Edits to a nanobody designed against molybdenum cofactor cytidylyltransferase

The starting design is a 124-residue nanobody (VHH), modelled with its CDR3 loop lying along a strand and a neighbouring helix of molybdenum cofactor cytidylyltransferase from Cytophagales. Nothing is measured in the laboratory: all structures and outcomes are computed predictions. Residues are numbered sequentially along each chain, without an antibody numbering scheme.

Target sequence: MGLAAIVLAAGASTRMGQAKQLMMIQDEPMINRVFNLIEPLSFPIVFCVTGAHHKRICEVIPDEVGVIHNKRWSTGLGGSIQIGINHVMDRKEIDGVFLFLSDQPFILTSDLKKMVELYSANPDSCIASSYGGVPGVPAIIPRRYFSSLSKLEGSTGAKSMMTQTETNLVLFQHSRELVDIDTIEDYHSAIHFF

Starting design: EVQLVESGGGLVQPGGSLRLSCAASGRISRINTMGWYRQAPGKGRELVAGIIASSGSTGYADSVKGRFTISRDNAKNTLYLQMNSLRPEDTAVYYCAFEIEETYNGIEYSKVYWGQGTLVTVSS

Predicted starting complex, target first:
Amino acid sequence: MGLAAIVLAAGASTRMGQAKQLMMIQDEPMINRVFNLIEPLSFPIVFCVTGAHHKRICEVIPDEVGVIHNKRWSTGLGGSIQIGINHVMDRKEIDGVFLFLSDQPFILTSDLKKMVELYSANPDSCIASSYGGVPGVPAIIPRRYFSSLSKLEGSTGAKSMMTQTETNLVLFQHSRELVDIDTIEDYHSAIHFF
Amino acid sequence: EVQLVESGGGLVQPGGSLRLSCAASGRISRINTMGWYRQAPGKGRELVAGIIASSGSTGYADSVKGRFTISRDNAKNTLYLQMNSLRPEDTAVYYCAFEIEETYNGIEYSKVYWGQGTLVTVSS
């Protein structure tokens, strides 16, 4: 399996008044729960794109996790995705990326394994999490779309690329409801206009 | 493999009407959602109208409310867009999309299929 796992952790979480990804759940930072859920998938490359809380995140995440600091984190999620893709662009053994947010600790590892299985059956397709029929992260994005991701800037996320007519898209329904502050607002609007 | 084919585009004067059709063929299991999207030159694609298949609920972009009506014929797996009171800003390539449920090794997922597009030009 040639997937690089990229945990997006650059945001300041200013809407929460504190760094959400560093909040404790049963005496463990939230971001560490994310690394724990993905660990059984045995990705050949696992790294974190940091930003606003770079130093604190480096102090708590597992030593084997690579770290790339996005110094321009305040410009938005698109830049963090771009940096993550550029890190793996020239590694020809990597045939796709699995993108994760650092603040979704309740995703089931069994659901992530199903997404990998769908990707194996559909290697030319993005395998995205469904938020009421709208694609979101966690998402597997094949190498054929890396050039599109490498051009992301500002607040633009992977959703805009995955909704293009030329993009092959598979939507996976998780066993539990996924919650993402930016995603929730987007998905409520899309459901009404769907 | 599911295939979607749009038809009904063309040149029309402002204030005119067009009716777009989108015929789905192939192995079509449960349809979750259906919709019309459009992309004007130099702009991103935007949702125009959609139907949630289970409830029949419809939704419209603010720019087309009251002028466009989305509908379907379940027996023919065909989606329609009735476009009335057309304006020059409605000029775009119109695409239909179906979100269709599929299963692989007991894993349930859906796949989004797109048509090739039909051009609508509103000009005097």

In CDR3, S110 and V112 form backbone-to-backbone hydrogen bonds with L171 and L169 of the target strand. Binder Y104, I107 and Y109 gather around L118 of the target helix, and binder N105 hydrogen bonds to target E117. From the framework, R45, Y95 and W114 rest against target T165, while L47 meets target F194.

Each variant is built on the best design so far, called the parent, and compared with it. The first is K111Y, at a CDR3 lysine that only grazes target L169 and V170. In the prediction, this variant seems to bind less strongly than the parent, and it is set aside. No reliable pose emerges, so the cause is uncertain, though a rigid ring may fit poorly between the residues that pair with the target strand.

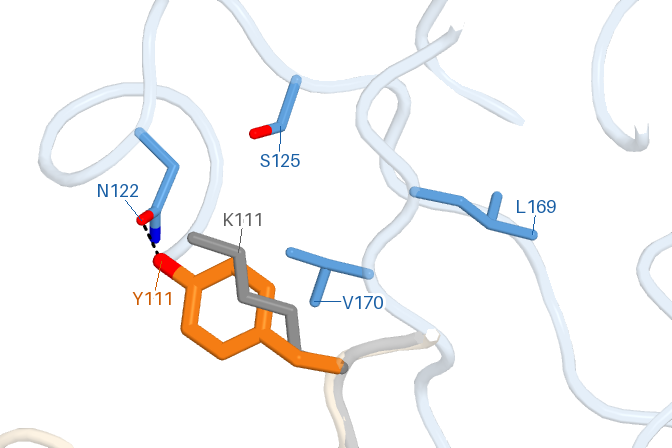
K111Y beside target N122, S125, L169 and V170, with the old side chain in gray, the new one in orange and the target's residues in blue. In every panel, a dashed line is a polar contact in that particular model; a bond that most other predictions lack is treated as absent in the text.

G50F+N105L alters a CDR2 glycine that lightly touches target F194 and the CDR3 asparagine bonded to target E117. Per the model, the pair probably impairs recognition of the target severely. The binder can no longer be placed with confidence. Leucine cannot make the asparagine's side-chain hydrogen bond, and phenylalanine needs far more room than glycine, so either edit could be responsible.

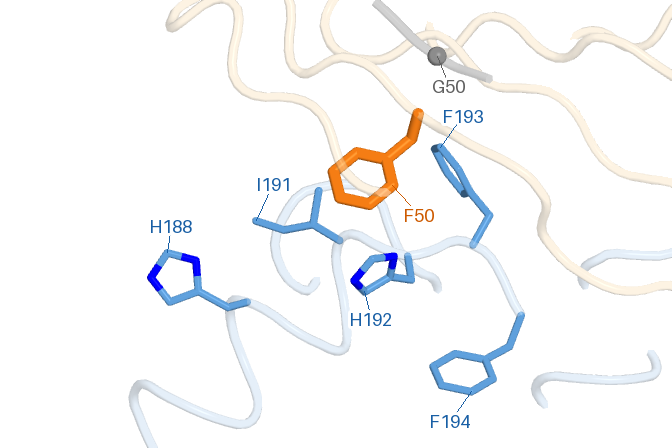
G50F near target H188, I191, H192, F193 and F194.

G50F+Y109W combines the same glycine edit with a larger ring at CDR3 position 109, where tyrosine lies against target L118 and V170. The computed reading is probably a large loss in affinity. Again there is no dependable pose. G50F is common to both pairs, which makes it a suspect, but neither variant isolates it.

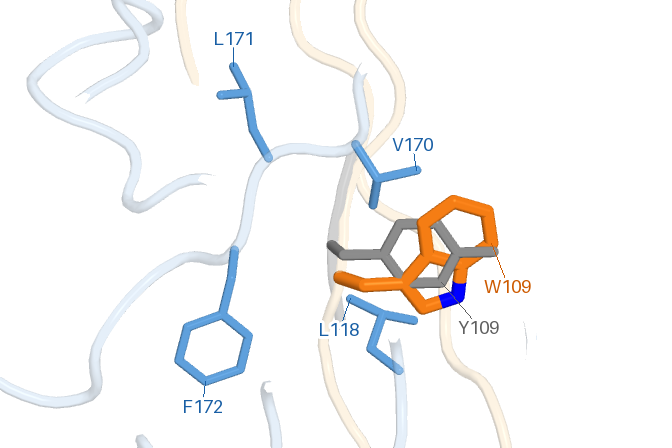
Y109W with target L118, V170, L171 and F172.

T33A+E108Q changes two peripheral residues: T33 in CDR1 brushes target F194, and E108 in CDR3 brushes target F172 and Q173. The pair seems to leave predicted affinity intact and is not carried forward. A33 now skims target F193 and Q108 skims F172, while binder Y37 and V112 gain contact with target F194. Neither original side chain appears essential in this parent, although opposing effects could cancel.

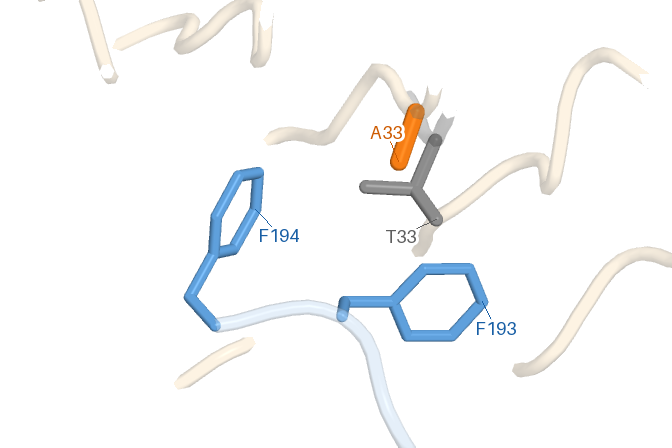
T33A with target F193 and F194.

S110I replaces the CDR3 serine whose backbone pairs with target L171. It would seem that the edit leaves modelled affinity higher, and this variant becomes the parent. Isoleucine keeps the backbone hydrogen bond and adds packing against L171. The likely benefit is a nonpolar contact beside an existing bond, from a β-branched residue (one that forks at its first side-chain carbon), a shape that favors an extended strand.

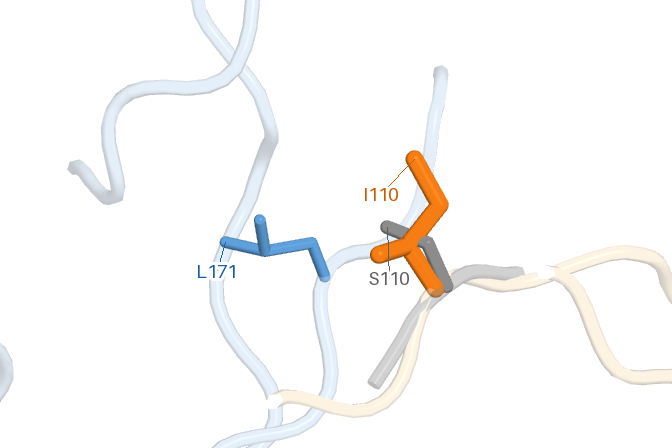
S110I with target L171.

I110V removes a carbon from that isoleucine, which both bonds to and leans on target L171. The variant is predicted to bind about as strongly as the parent, so isoleucine stays. Valine preserves both interactions, suggesting that a smaller nonpolar, β-branched side chain is sufficient.

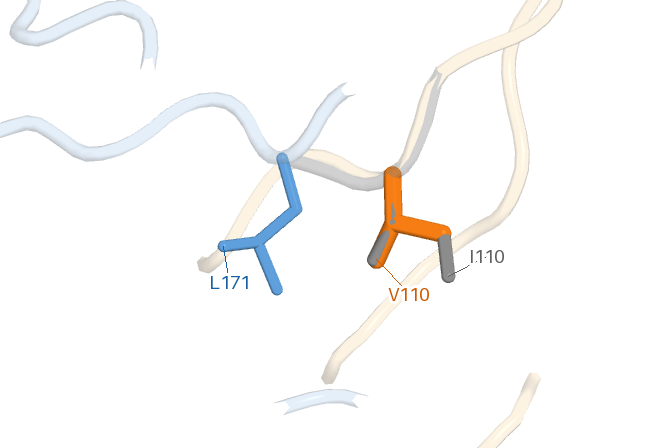
I110V with target L171.

I110L exchanges the same isoleucine, set against target L171, for its isomer. According to the model, this probably impairs recognition greatly. The backbone bond survives, but the packing on L171 disappears. Leucine branches one carbon farther out, so shape appears to matter here as well as hydrophobicity.

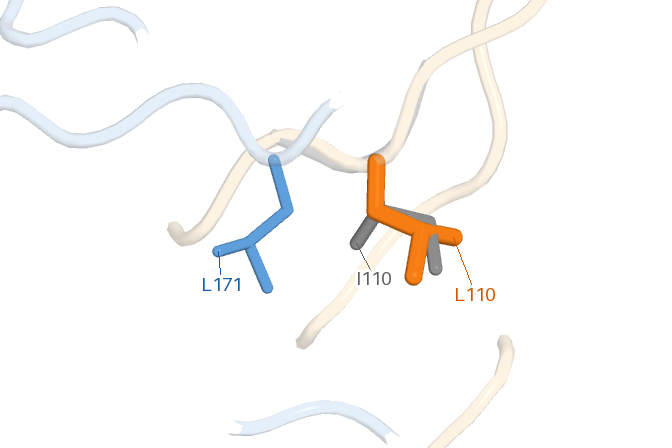
I110L with target L171.

I110T puts a hydroxyl-bearing side chain where isoleucine meets target L171. The prediction points to a probable loss in affinity. Threonine retains the backbone bond without the packing, and binder V112 also loses its packing against target L169. Because threonine has nearly the shape of valine, the result suggests that branching is not enough and the side chain should also be nonpolar.

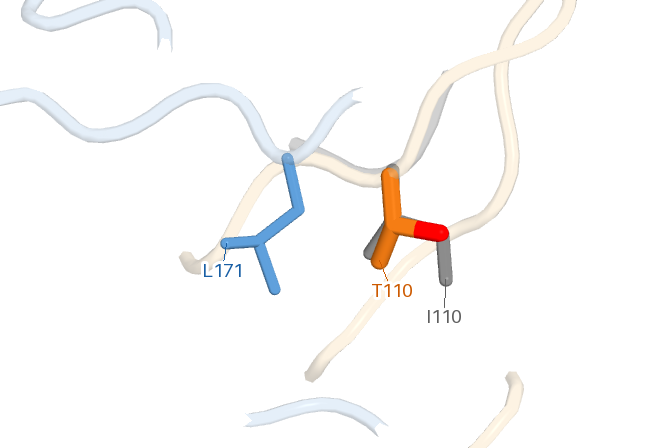
I110T with target L171.

Y104E replaces a CDR3 tyrosine that, in the S110I parent, rests on E117 and A121 of the target helix. The edit seems to diminish predicted affinity sharply. With no trustworthy pose, there are no new contacts to inspect. A plausible reason is that glutamate removes the ring covering the helix and brings a negative charge close to target E117.

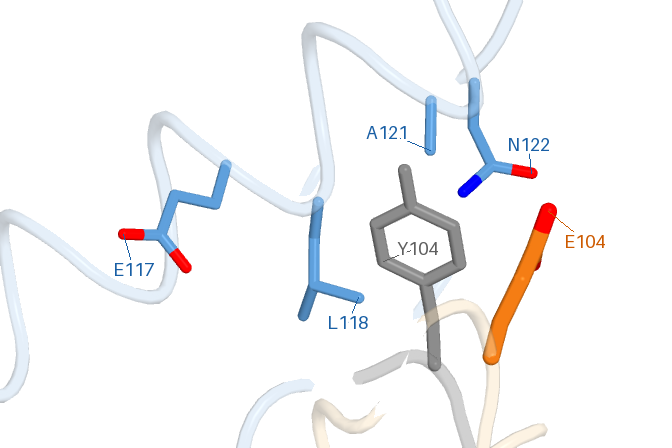
Y104E with target E117, L118, A121 and N122.

E99Q+Y104H changes that same tyrosine over target E117 and A121, together with a CDR3 glutamate that just reaches target G133. The pair would seem to leave computed affinity higher, and both edits join S110I in the parent. H104 keeps the helix contacts, and Q99 lightly touches target G133, L171, H192 and F194. Binder T33 and L47 gain contact with target F193, and binder I52 with target H192. Histidine preserves a flat ring on the helix and glutamine removes a charge near nonpolar target residues, but their contributions cannot be separated.

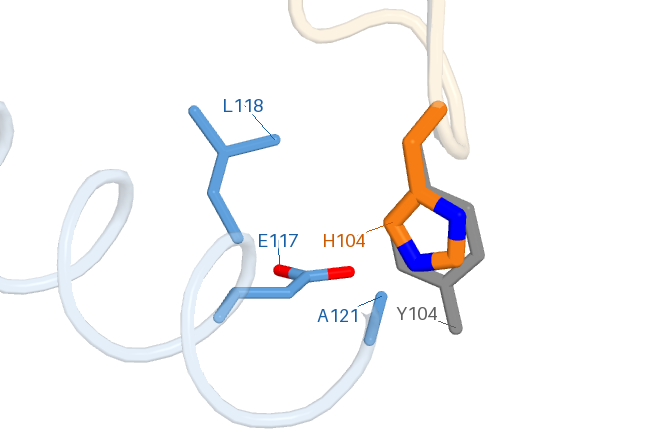
Y104H with target E117, L118 and A121.

I110D introduces a charge at the isoleucine that pairs with and lies against target L171. It seems from the prediction that this variant binds less strongly than its new parent. Aspartate keeps both interactions, and binder Q99 gains a hydrogen bond to the backbone of target G133, so the contacts do not explain the loss. The cost may lie in shielding a carboxylate from water beside a leucine, or in aspartate's low preference for strands.

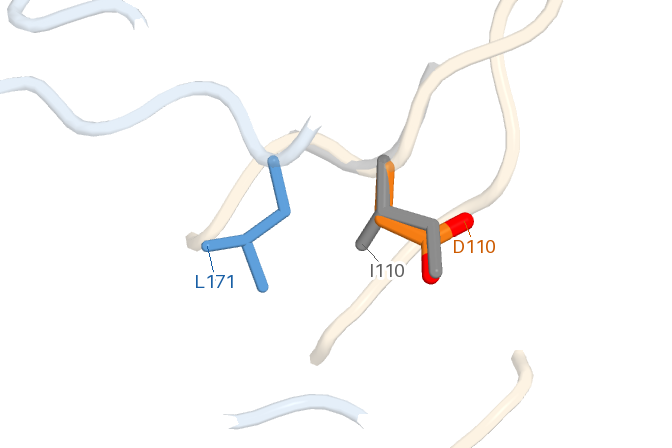
I110D with target L171.

T33V swaps a hydroxyl for a methyl group at the CDR1 threonine, which now sits against target H192 and F193. Per the model, the edit probably impairs recognition substantially. V33 has no stable target contact, binder L47 loses target F193, and binder I52 loses both H192 and F193. The hydroxyl may help arrange this patch in the present parent. It is unlikely to be a general requirement, since alanine is tolerated alongside E108Q in the starting design.

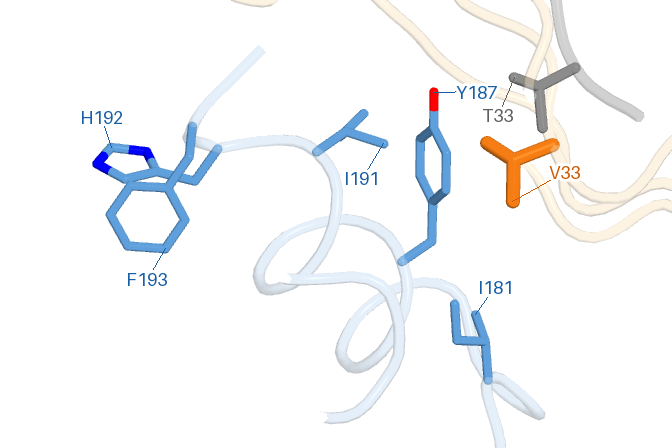
T33V with target I181, Y187, I191, H192 and F193.

S57R places a long, positively charged side chain at a CDR2 serine that has no consistent contact with the target. The modelled result is probably a loss in affinity. Arginine finds no steady partner either, while binder T33 loses target F193 and binder I52 loses target H192 and F193. The effect is presumably indirect, perhaps through a shift in CDR2.

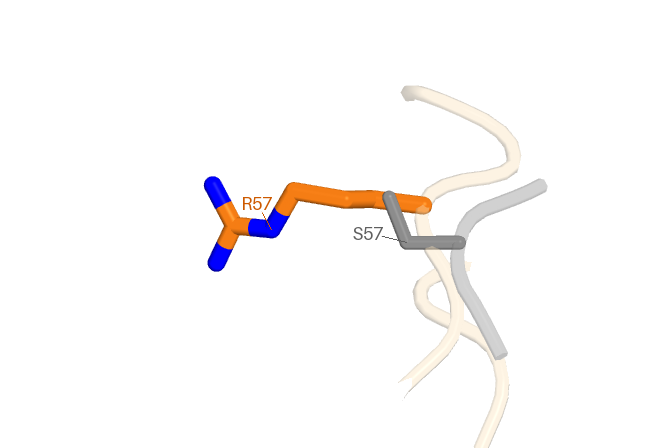
S57R, with no target residue close enough to be drawn.

V112L enlarges a CDR3 valine that bonds to the backbone of target L169 and nestles among target L169, L171 and F194. This seems to diminish expected affinity greatly. Leucine retains only the backbone bond. Binder W114 loses target F194, and binder T33 and I52 lose target F193, although T33 picks up F194. As at position 110, a compact β-branched residue appears to fit the strand better than leucine does.

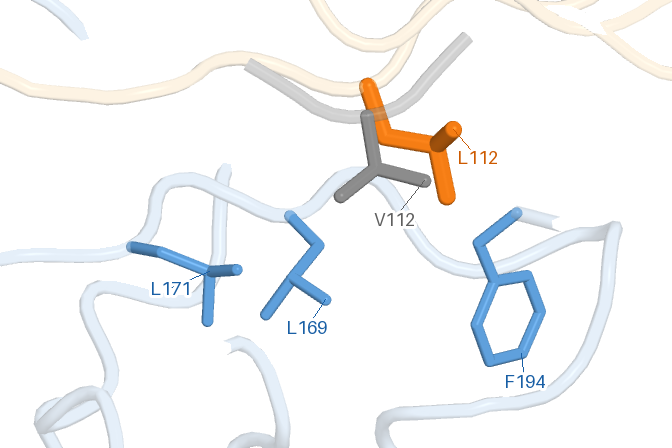
V112L with target L169, L171 and F194.

G59N+I110D changes a CDR2 glycine with no lasting target contact, along with the isoleucine on target L171. It would seem that the pair leaves predicted affinity lower. N59 does not engage the target, and D110 keeps just the backbone bond. Binder Q99 gains its bond to target G133, while binder L47 and I52 lose target F193 and H192, respectively. I110D alone is also unfavorable, so the result need not reflect any harm from G59N.

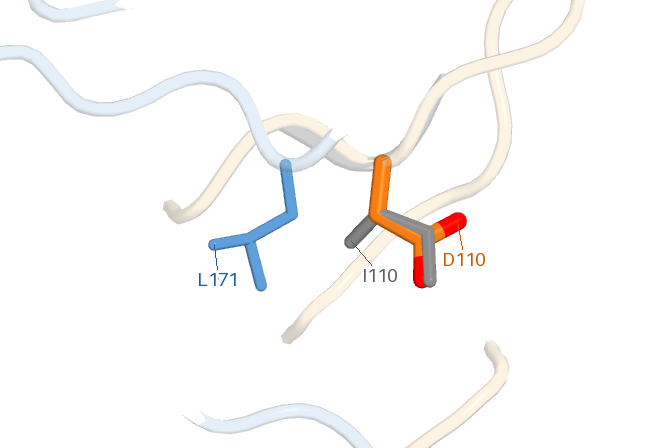
I110D, from G59N+I110D, with target L171.

E102Y replaces a CDR3 glutamate that makes no persistent contact with the target. The variant is predicted to bind more strongly than the parent and takes its place. Y102 also lacks a steady contact. Binder Q99 gains the hydrogen bond to target G133, while binder T33 and L47 lose target F193 and binder I52 loses target H192. Similar shifts occur in unfavorable variants, so the contacts do not account for the gain. Removing a negative charge or altering the loop's preferred shape may contribute.

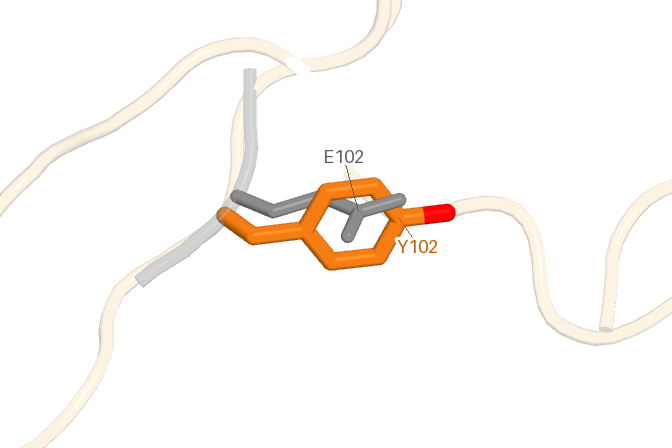
E102Y, with no target residue close enough to be drawn.

I107F+K111R enlarges two CDR3 residues: I107 sits among target K114, E117, L118 and F172, and K111 now lies against target V170. In the model, the pair probably impairs recognition severely. F107 keeps the same neighbours, and R111 trades the V170 contact for a hydrogen bond to target S125. Binder H104 moves off target E117 and A121 and onto L118. The larger ring may displace the loop along the helix, but the arginine could also be responsible.

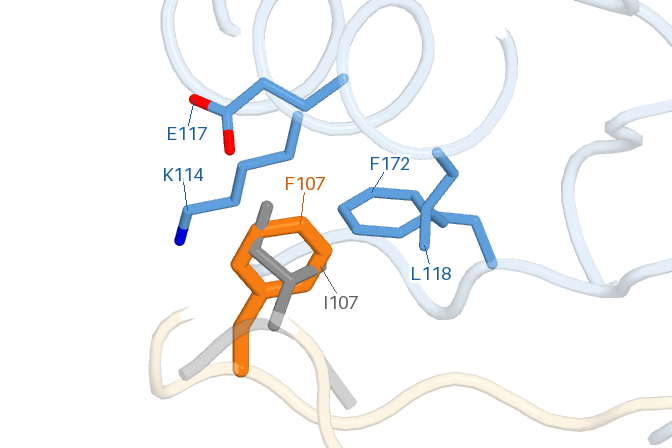
I107F with target K114, E117, L118 and F172.

K111A shortens the lysine that rests on target V170 to a methyl group. The computed reading is probably a loss in affinity, and lysine is retained. Alanine only grazes target L169 and V170, and binder Q99 loses its bond to target G133. The long, flexible hydrocarbon stem of lysine may supply a fit that neither alanine nor tyrosine reproduces.

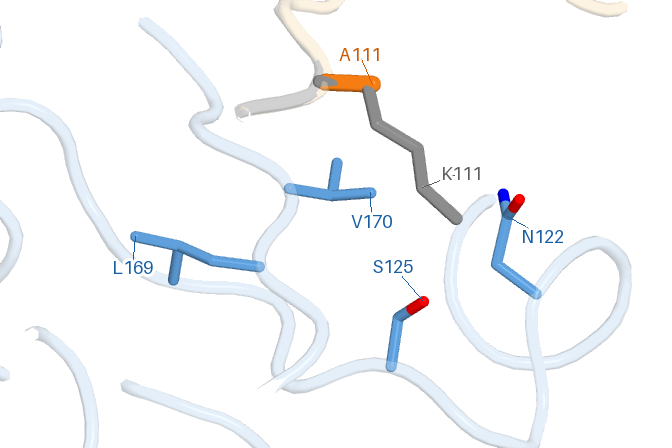
K111A with target N122, S125, L169 and V170.

The best design overall is E99Q+E102Y+Y104H+S110I. Its interface is modelled with confidence, and it is predicted to bind far better than the starting design.

Final design: EVQLVESGGGLVQPGGSLRLSCAASGRISRINTMGWYRQAPGKGRELVAGIIASSGSTGYADSVKGRFTISRDNAKNTLYLQMNSLRPEDTAVYYCAFQIEYTHNGIEYIKVYWGQGTLVTVSS

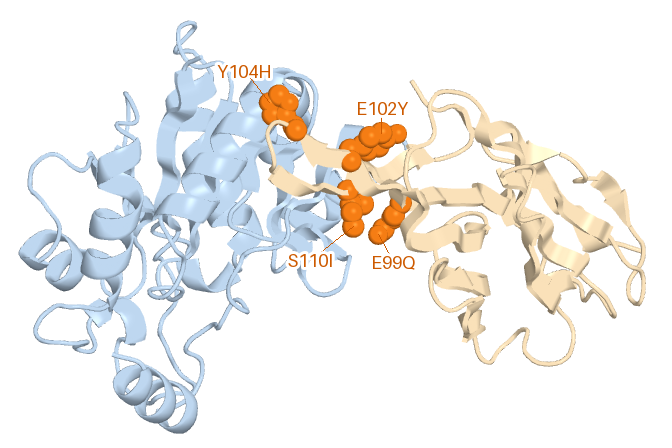
The whole final complex, with the target in pale blue, the binder in pale orange and the side chains that differ from the start as orange spheres.

Against this target, the predictions favor a CDR3 that pairs its backbone with target L169 and L171 and covers them with compact, nonpolar, β-branched side chains: isoleucine or valine at binder position 110 and valine at 112. Between them, lysine at 111 lies against target V170. On the target helix, the favored arrangement keeps a ring at binder position 104, N105 bonded to target E117, and I107 and Y109 against target L118. Framework residues R45, Y95 and W114 complete the interface around target T165, although no variant tests them. Glutamine at binder position 99 is favored jointly with histidine at 104, and tyrosine is preferred to glutamate at 102 despite making no steady contact.

The predictions argue against leucine at binder position 110 or 112, polar or acidic residues at 110, glutamate at 104, tyrosine or alanine at 111, valine at 33 and arginine at 57. Larger aromatic residues at 50, 107 and 109, leucine at 105 and arginine at 111 also warrant caution, though the evidence against them comes only from paired edits.